The target was a DUF4258 domain-containing protein from a Candidatus Aenigmatarchaeota archaeon.

Target sequence: MIIGTMIKKKLDEESFYQKLRNYTRDKIECTPHSFFRFSEEQRKRFNCDFARDILLNRKPILAGLQYNGNYALFYDFEDNKLLRIMIIFISGRIRVLTFYTIEKHQLPKL

Starting nanobody, numbered sequentially along the chain: QVQLQESGGGLVQPGGSLRLSCAASGTVYDLFYMGWYRQAPGKERELVASILGKRNIEYAESVEGRFTISRDNVKNTLYLQMNSLKPEDTAMYYCRDKTRSSWGQGTQVTVSS

Folding the sequences together gives this model.
């Protein structure tokens, strides 16, 4: 495990969610790398508009600041899976760095 | 692109029921992330219900227990079963594909004596 991606500090989920809601959809950006863990078929579902909607309209079940300064966010998804979205704040925007599913047992214990 | 067409709205008395349908056509893959919204005159459009994936469902507090969202991926149709309708539920109801940020044209629901 790379130390930089470990969660340094657990954040208050409601407060962090309210911070995200201050952004408009056009301020949330993705890159080709954001979705590299998804197959081409999966990217038909898991695209940037999907990520934007999740960030703006759903409260994470866990929000953490990583040692590298990025934020790791975890959301309910399906029975045994969560959505994991990693973001940074840059120049008044939110950039989605990575996005993929994990199994619920992989949720960090803090 | 996906095209969405709502139907099933109409005039109903308080306490009545309606079932709204949203037929999807075009390039639609399993209605993965869908929602119903409503807008009363002079009000902002508000989320009524959403479904993400198989079973991740959310409802507005004002409709929880009375409305049920569901989906039929064989027919590519999203549904909203509305029970115990109240005058406050009067609005134009819209279907949305939240993966593509696509909206339907809306169907009017009017709850009145």
């Amino acid at each position: 495990m790379i130390i930089g991606t470990m969660i340094k500090k657990k954040l208050d989920e409601e407060s962090f969610y309210q911070k995200l809601r201050n952004y408009t959809r056009d301020k949330i950006e993705c890159t080709p790398h954001s979705f590299f863990r998804f197959s081409e078929e999966q990217r038909k579902r898991f695209n940037c508009d999907f990520a934007r909607d999740i960030l703006l309209n759903r409260k994470p079940i866990l929000a953490g600041l990583q040692y590298n300064g990025n934020y790791a966010l975890f959301y309910d998804f399906e029975d045994n899976k969560l959505l994991r979205i990693m973001i940074i704040f840059i120049s008044g925007r939110i950039r989605v760095l990575t996005f993929y599913t994990i199994e619920k047992h992989q949720l960090p214990k803090l | 692109q996906v095209q969405l067409q709502e139907s099933g709205g109409g005039l109903v008395q308080p306490g009545g029921s309606l079932r709204l349908s949203c037929a999807a056509s075009g390039t639609v893959y399993d209605l993965f992330y869908m929602g119903w919204y409503r807008q009363a005159p002079g009000k902002e459009r508000e989320l009524v219900a959403s479904i993400l994936g198989k079973r991740n469902i959310e409802y507005a507090e004002s409709v929880e227990g009375r409305f049920t969202i569901s989906r039929d991926n064989v027919k590519n149709t999203l549904y909203l079963q509305m029970n115990s309708l109240k005058p406050e539920d009067t609005a134009m109801y819209y279907c949305r594909d939240k993966t593509r940020s696509s909206w339907g044209q809306g169907t009017q629901v009017t709850v009145s004596s």

All structures and effects on binding were computed rather than measured, and may be mistaken.

Round 1 made the binder changes Lys98Tyr and Thr99Trp in CDR3. Lys98 had formed a salt bridge with target Asp53, while Thr99 lay against target Arg45 and hydrogen-bonded through its backbone to Asn47. The variant ranked far below the working design, the best so far, which remained the starting nanobody. It could not be placed reliably, perhaps because two bulky rings crowded the loop.

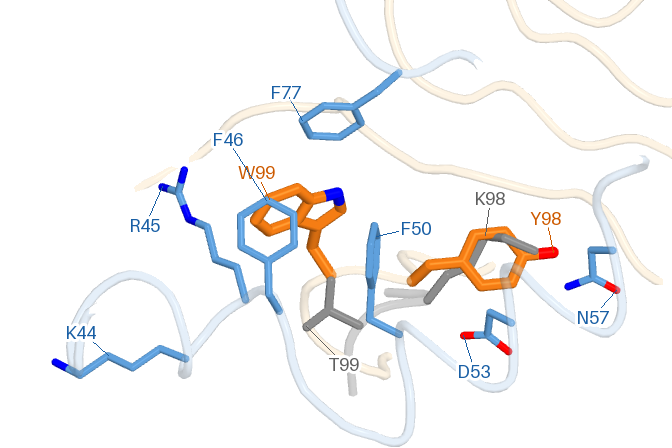
Lys98Tyr and Thr99Trp near target Arg45 and Asp53, with old side chains gray, new ones orange and target residues blue. Throughout, dashed lines are the polar contacts of just the one model drawn; the text goes by what most predictions agree on, which may be fewer bonds.

Round 2 tried Arg96Ile and Arg100Leu in CDR3. Arg96 had sat near the like-charged target Arg25, and Arg100 grazed target Lys44. The pair was expected to hurt. No dependable structure emerged to show why removing an apparent repulsion had not helped.

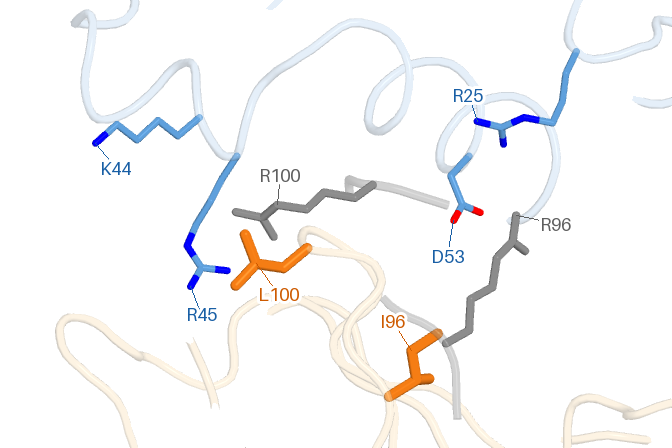
Arg96Ile and Arg100Leu near target Arg25 and Lys44.

In round 3, Thr99Ser trimmed the residue resting on target Arg45, and Arg100Ile replaced the one skimming target Lys44. Predicted binding was much weaker. With the binder's placement uncertain, neither change could be singled out.

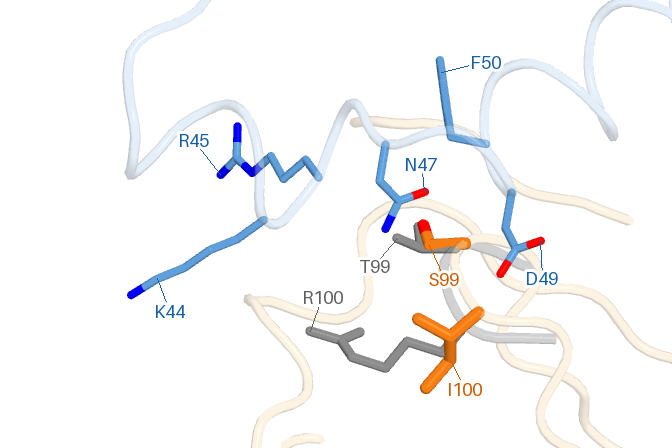
Thr99Ser and Arg100Ile, overlaid on the earlier pose, near target Lys44 and Arg45.

Round 4 combined Tyr33Phe in CDR1 with Arg100Gln beside target Lys44. Tyr33 had packed against target Phe50, Asp53 and Ile54 and hydrogen-bonded to Asp53 and Arg58. By the model, this variant was far less likely to bind. Its pose was unresolved, but phenylalanine lacks the hydrogen-bonding hydroxyl, a plausible cost.

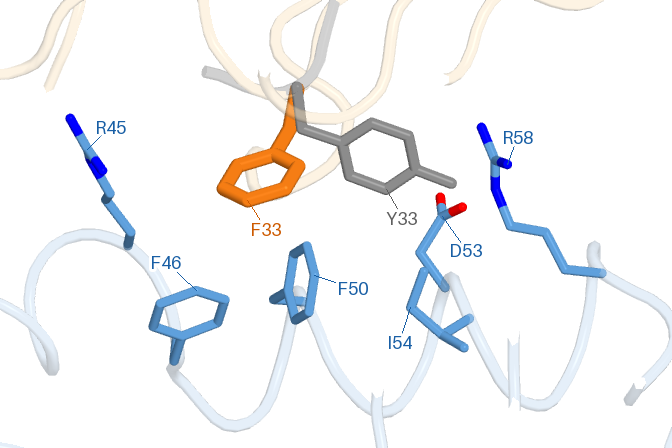
Tyr33Phe, overlaid on the earlier pose, near target Phe50, Asp53 and Arg58.

Round 5 introduced Tyr29Trp in CDR1 and Arg100His. Tyr29 had leaned on target Lys44, which Arg100 only brushed. The design ranked lower. Neither new residue kept a steady contact, binder Tyr33 and Asn56 each lost a hydrogen bond, and binder Arg55 approached the like-charged target Lys104. The interface may have shifted unfavorably.

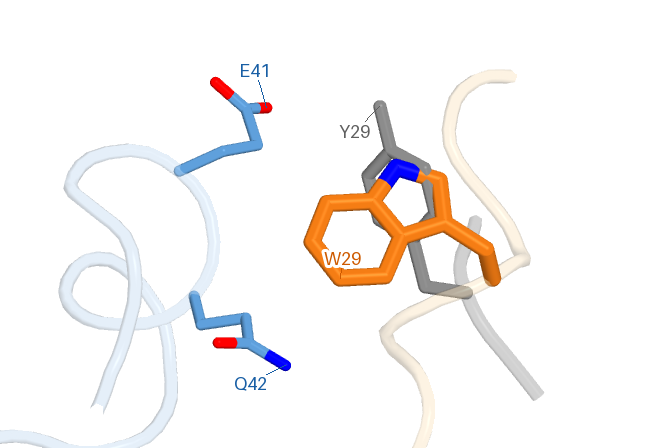
Tyr29Trp near target Glu41 and Gln42, with the old binder overlaid on the new pose.

Round 6 paired Leu52Glu in CDR2 with Thr99Ser. Leu52 had nestled against target Phe50, Arg58 and Phe77, and Thr99 against Arg45. This was expected to be a much weaker binder. No clear pose emerged, though burying a carboxylate beside two aromatic rings would probably be costly.

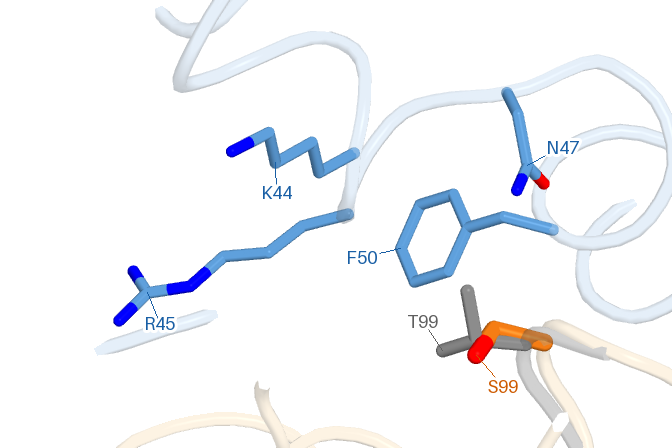
Thr99Ser, overlaid on the earlier pose, near target Arg45 and Asn47.

Round 7 brought Tyr33Arg, replacing the ring on target Phe50 and Ile54, and Arg100Pro, next to target Lys44. The result ranked far lower. Its placement was unreliable; a charge on that hydrophobic patch or a proline constraining CDR3 could have been responsible.

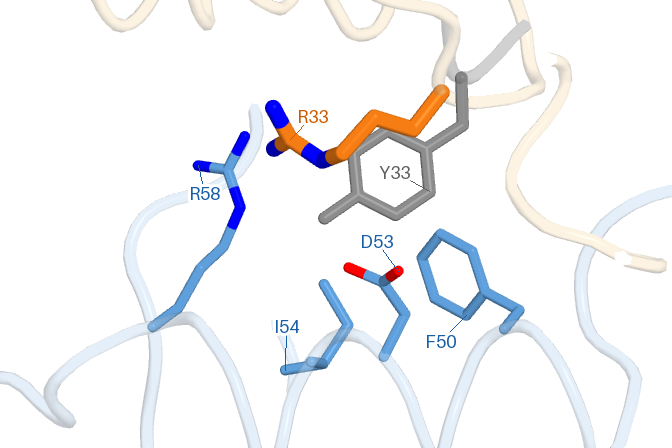
Tyr33Arg, overlaid on the earlier pose, near target Phe50 and Arg58.

Round 8 tested Tyr33Asp with Lys54Phe in CDR2. Tyr33 had bonded to target Asp53, while Lys54 scarcely reached target Glu78. The changes were expected to hurt badly. The model settled on no arrangement, possibly because aspartate gave up ring packing and faced another negative charge.

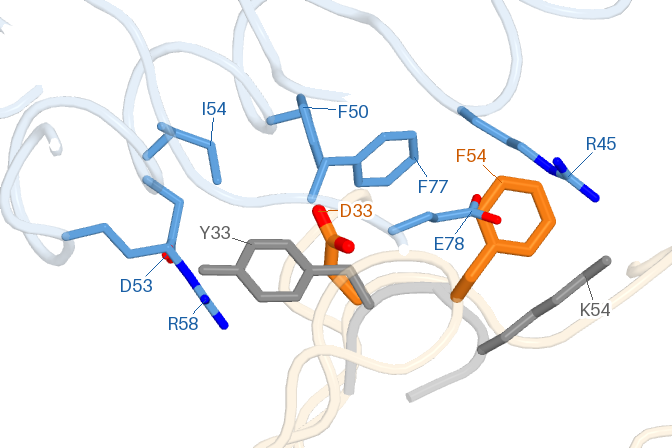
Tyr33Asp and Lys54Phe, overlaid on the earlier pose, near target Asp53 and Glu78.

Round 9 altered neighboring CDR1 rings with Phe32Tyr and Tyr33Val. Phe32 had sat among target Arg45, Phe46, Phe50 and Phe77, with Tyr33 also covering Phe50. The variant was predicted to bind much more weakly. Contacts were uncertain, but a buried hydroxyl or valine's shorter reach might have spoiled the fit.

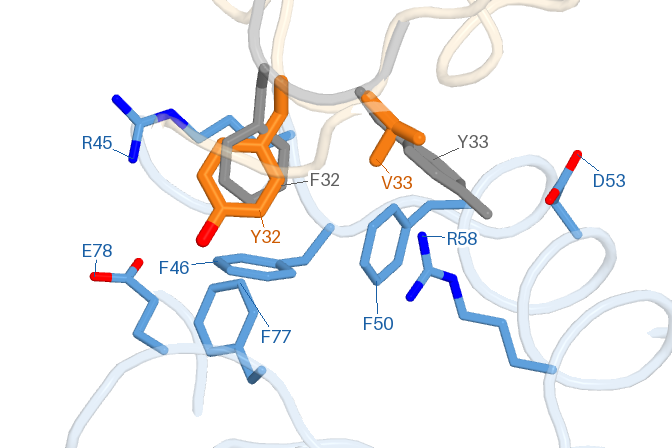
Phe32Tyr and Tyr33Val, overlaid on the earlier pose, near target Phe46, Phe50 and Phe77.

Round 10 made Asp30Gln in CDR1 and Ser101Asp in CDR3. Asp30 had formed a salt bridge with target Arg45, and Ser101 lightly touched target Arg25. Binding became far less likely, by the model. There was no trustworthy pose, although neutral glutamine could not have preserved the charge pair, which may have mattered.

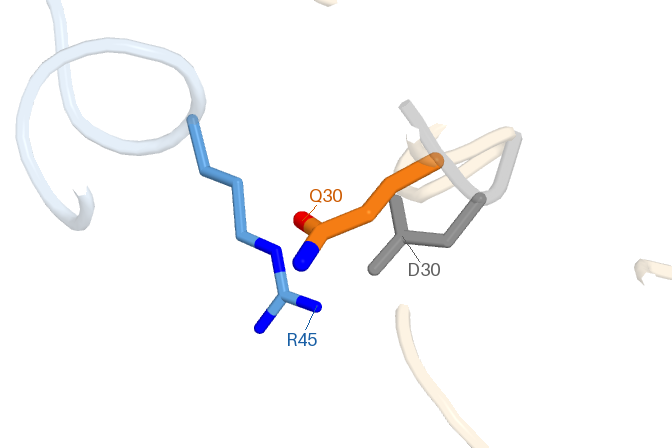
Asp30Gln, overlaid on the earlier pose, near target Arg45.

In round 11, Phe32Leu and Tyr33Ile put aliphatic side chains where two rings had met target Phe50 and its neighbors. The variant ranked far lower. It found no convincing pose, suggesting that hydrophobicity alone was insufficient here.

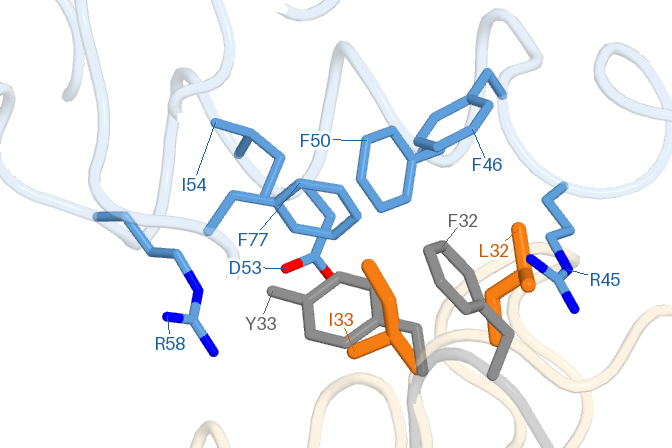
Phe32Leu and Tyr33Ile, overlaid on the earlier pose, near target Phe50 and Phe77.

Round 12 joined Tyr33Phe to Leu52Tyr, at two positions that had contacted target Phe50 and Arg58. A much weaker binder was expected. The geometry was unresolved, leaving the missing hydroxyl at 33 and the extra bulk at 52 as possible causes.

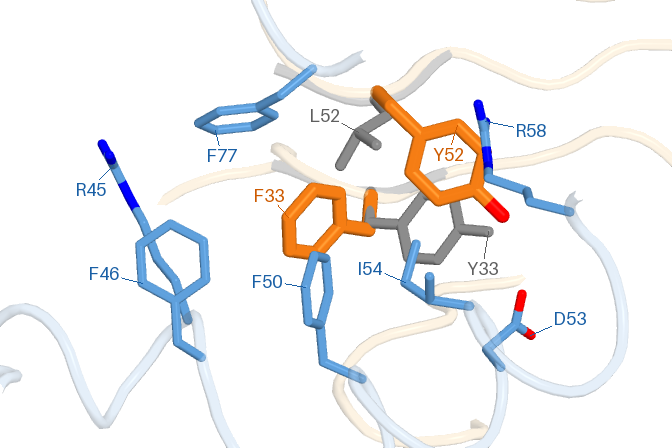
Tyr33Phe and Leu52Tyr, overlaid on the earlier pose, near target Phe50, Arg58 and Phe77.

Round 13 used Asp30Glu to lengthen the partner of target Arg45, and Tyr33Arg to replace the ring on target Phe50 and Ile54. The pair was expected to hurt greatly. Again no reliable pose appeared, and the resemblance to round 7 cast suspicion on the new arginine.

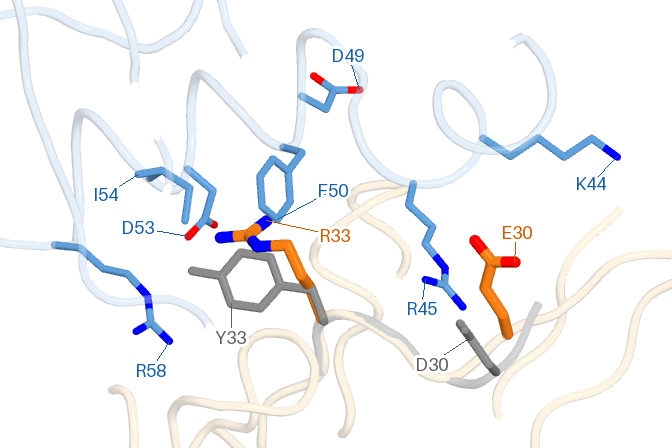
Asp30Glu and Tyr33Arg, overlaid on the earlier pose, near target Arg45 and Phe50.

Round 14 made Glu58Thr in CDR2 and Lys98Ser in CDR3. Binder Glu58 had formed a salt bridge with target Arg58, and Lys98 another with target Asp53. The variant was predicted to bind much more tightly and became the working design.

Both smaller residues hydrogen-bonded to the same partners. In the binder's framework, Tyr37 gained a hydrogen bond to target Asn57, and Leu47 packed against it. Binder Asn56 added a backbone bond to target Arg58, while Tyr33 lost its bond to target Asp53. Shorter side chains may have let the framework settle closer, though neither change was tested alone.

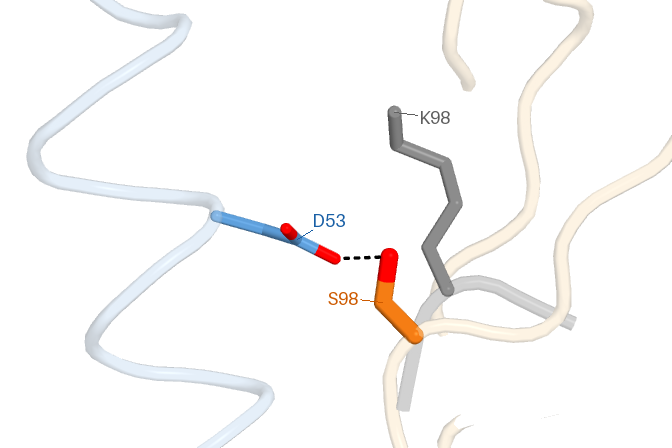
Lys98Ser beside target Asp53.

Round 15 applied Phe32Leu and Tyr33Ile to this new background, where the rings covered the target's patch around Phe50. The design ranked far lower. Both replacements still reached Phe50, but Leu32 lost target Phe77 and Ile33 lost target Asp53. The rings probably spanned a surface that smaller side chains could not.

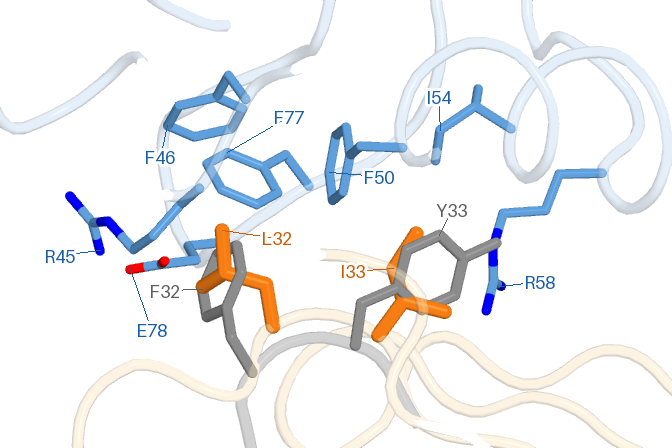
Phe32Leu and Tyr33Ile near target Phe50, Ile54 and Phe77.

Round 16 tried Asn56Trp and Thr58Gln in CDR2. Both old residues had hydrogen-bonded to target Arg58, and Asn56 also to the backbone of target Asp76 and Phe77. Predicted binding was far weaker. Trp56 merely packed against target Arg58 and Asp76, while Gln58 touched Arg58 and bonded to the backbone of target Asn57. Losing the asparagine's hydrogen bonds seemed the likelier cost.

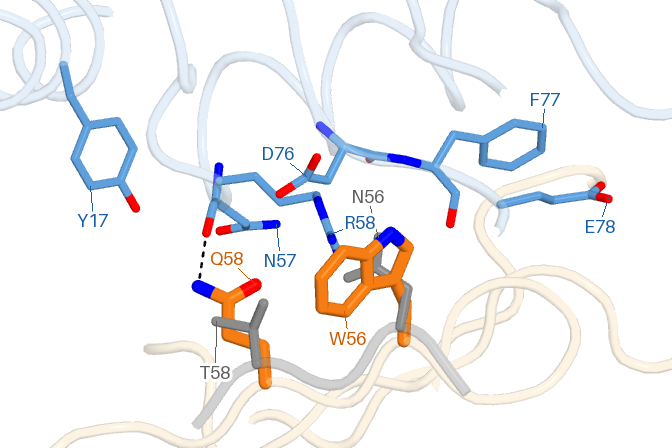
Asn56Trp and Thr58Gln near target Asn57, Arg58 and Asp76.

Round 17 paired Thr58Gln with Thr99Ser. Thr58 had bonded to target Arg58, and Thr99 had rested on target Arg45 and Phe50. The changes were expected to help, and both entered the working design.

Gln58 hydrogen-bonded to target Arg58 and the Asn57 backbone. Ser99 gave up Phe50 but added a bond to the target's Arg45 backbone. These extra bonds may explain the gain. Since both changes had appeared in lower-ranked pairs, their partners in rounds 3, 6 and 16 looked more suspect, although only round 16 shared this background.

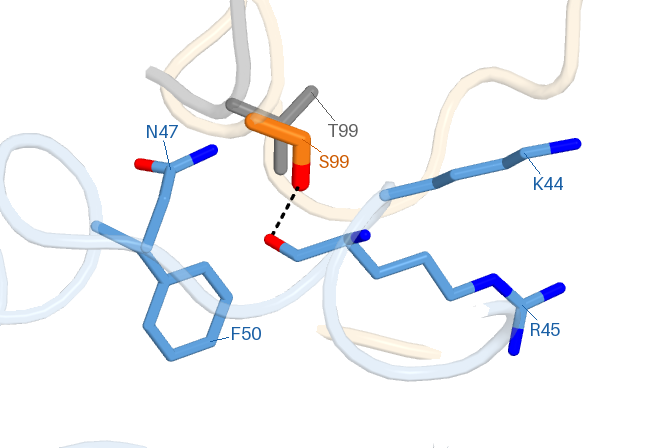
Thr99Ser near target Arg45, Asn47 and Phe50.

Round 18 tested Tyr33Arg and Leu52Val, where both old residues had met target Phe50 and Arg58. By the model, the variant was much less likely to bind. It could not be positioned with confidence, plausibly because it covered the hydrophobic patch poorly and brought a positive charge near target Arg58.

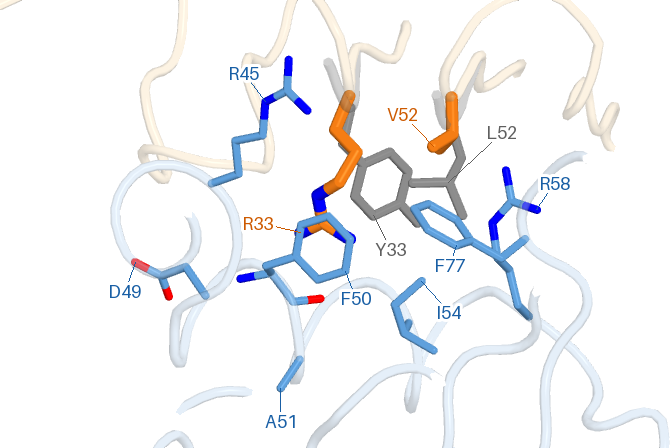
Tyr33Arg and Leu52Val, overlaid on the earlier pose, near target Phe50, Arg58 and Phe77.

Round 19 combined Ile51Arg in CDR2 with Arg96Leu. Ile51 had no lasting target contact, while Arg96, still near target Arg25, by now formed a salt bridge with target Asp53. The variant ranked far lower. Leu96 only grazed Asp53, Arg51 brushed target Arg58, and binder Gln58 lost its hold on that arginine. Either the missing bridge or the disturbance around Arg58 could account for the drop.

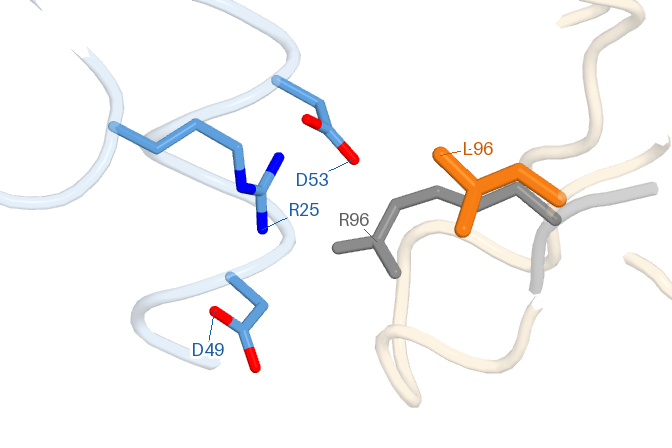
Arg96Leu near target Arg25, Asp49 and Asp53.

The best design overall came from round 17. It carried Glu58Gln, Lys98Ser and Thr99Ser relative to the start and was expected to be a far stronger binder.

Final sequence: QVQLQESGGGLVQPGGSLRLSCAASGTVYDLFYMGWYRQAPGKERELVASILGKRNIQYAESVEGRFTISRDNVKNTLYLQMNSLKPEDTAMYYCRDSSRSSWGQGTQVTVSS

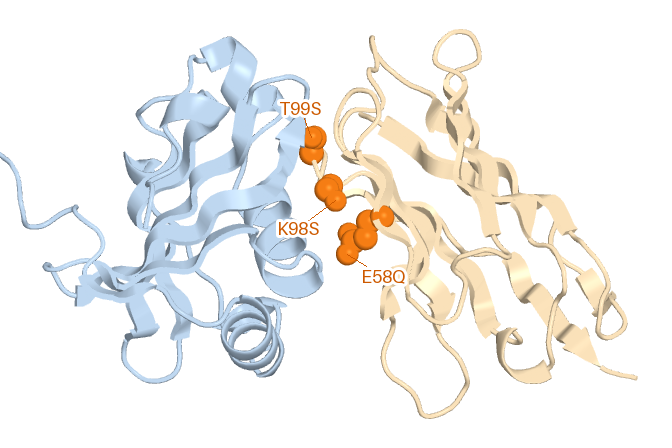
The final complex, with the target pale blue, the binder pale orange and side chains that differ from the start as orange spheres.

For this target, the predictions favor a hydrophobic center of binder Phe32, Tyr33 and Leu52 over target Phe46, Phe50, Ile54 and Phe77. Around it they favor neutral hydrogen-bonding side chains: Asn56 and Gln58 for target Arg58 and nearby backbone, and small serines at 98 and 99 for target Asp53 and Arg45. Binder Asp30 and Arg96 supply salt bridges to target Arg45 and Asp53, while framework Tyr37 and Leu47 meet target Asn57.

Because changes always came in pairs, each individual preference is an inference. Even so, the predictions argue against replacing the rings at 32 and 33, putting charge or a different size at 52, neutralizing 30 or 96, and placing bulky aromatics at 56, 98 or 99.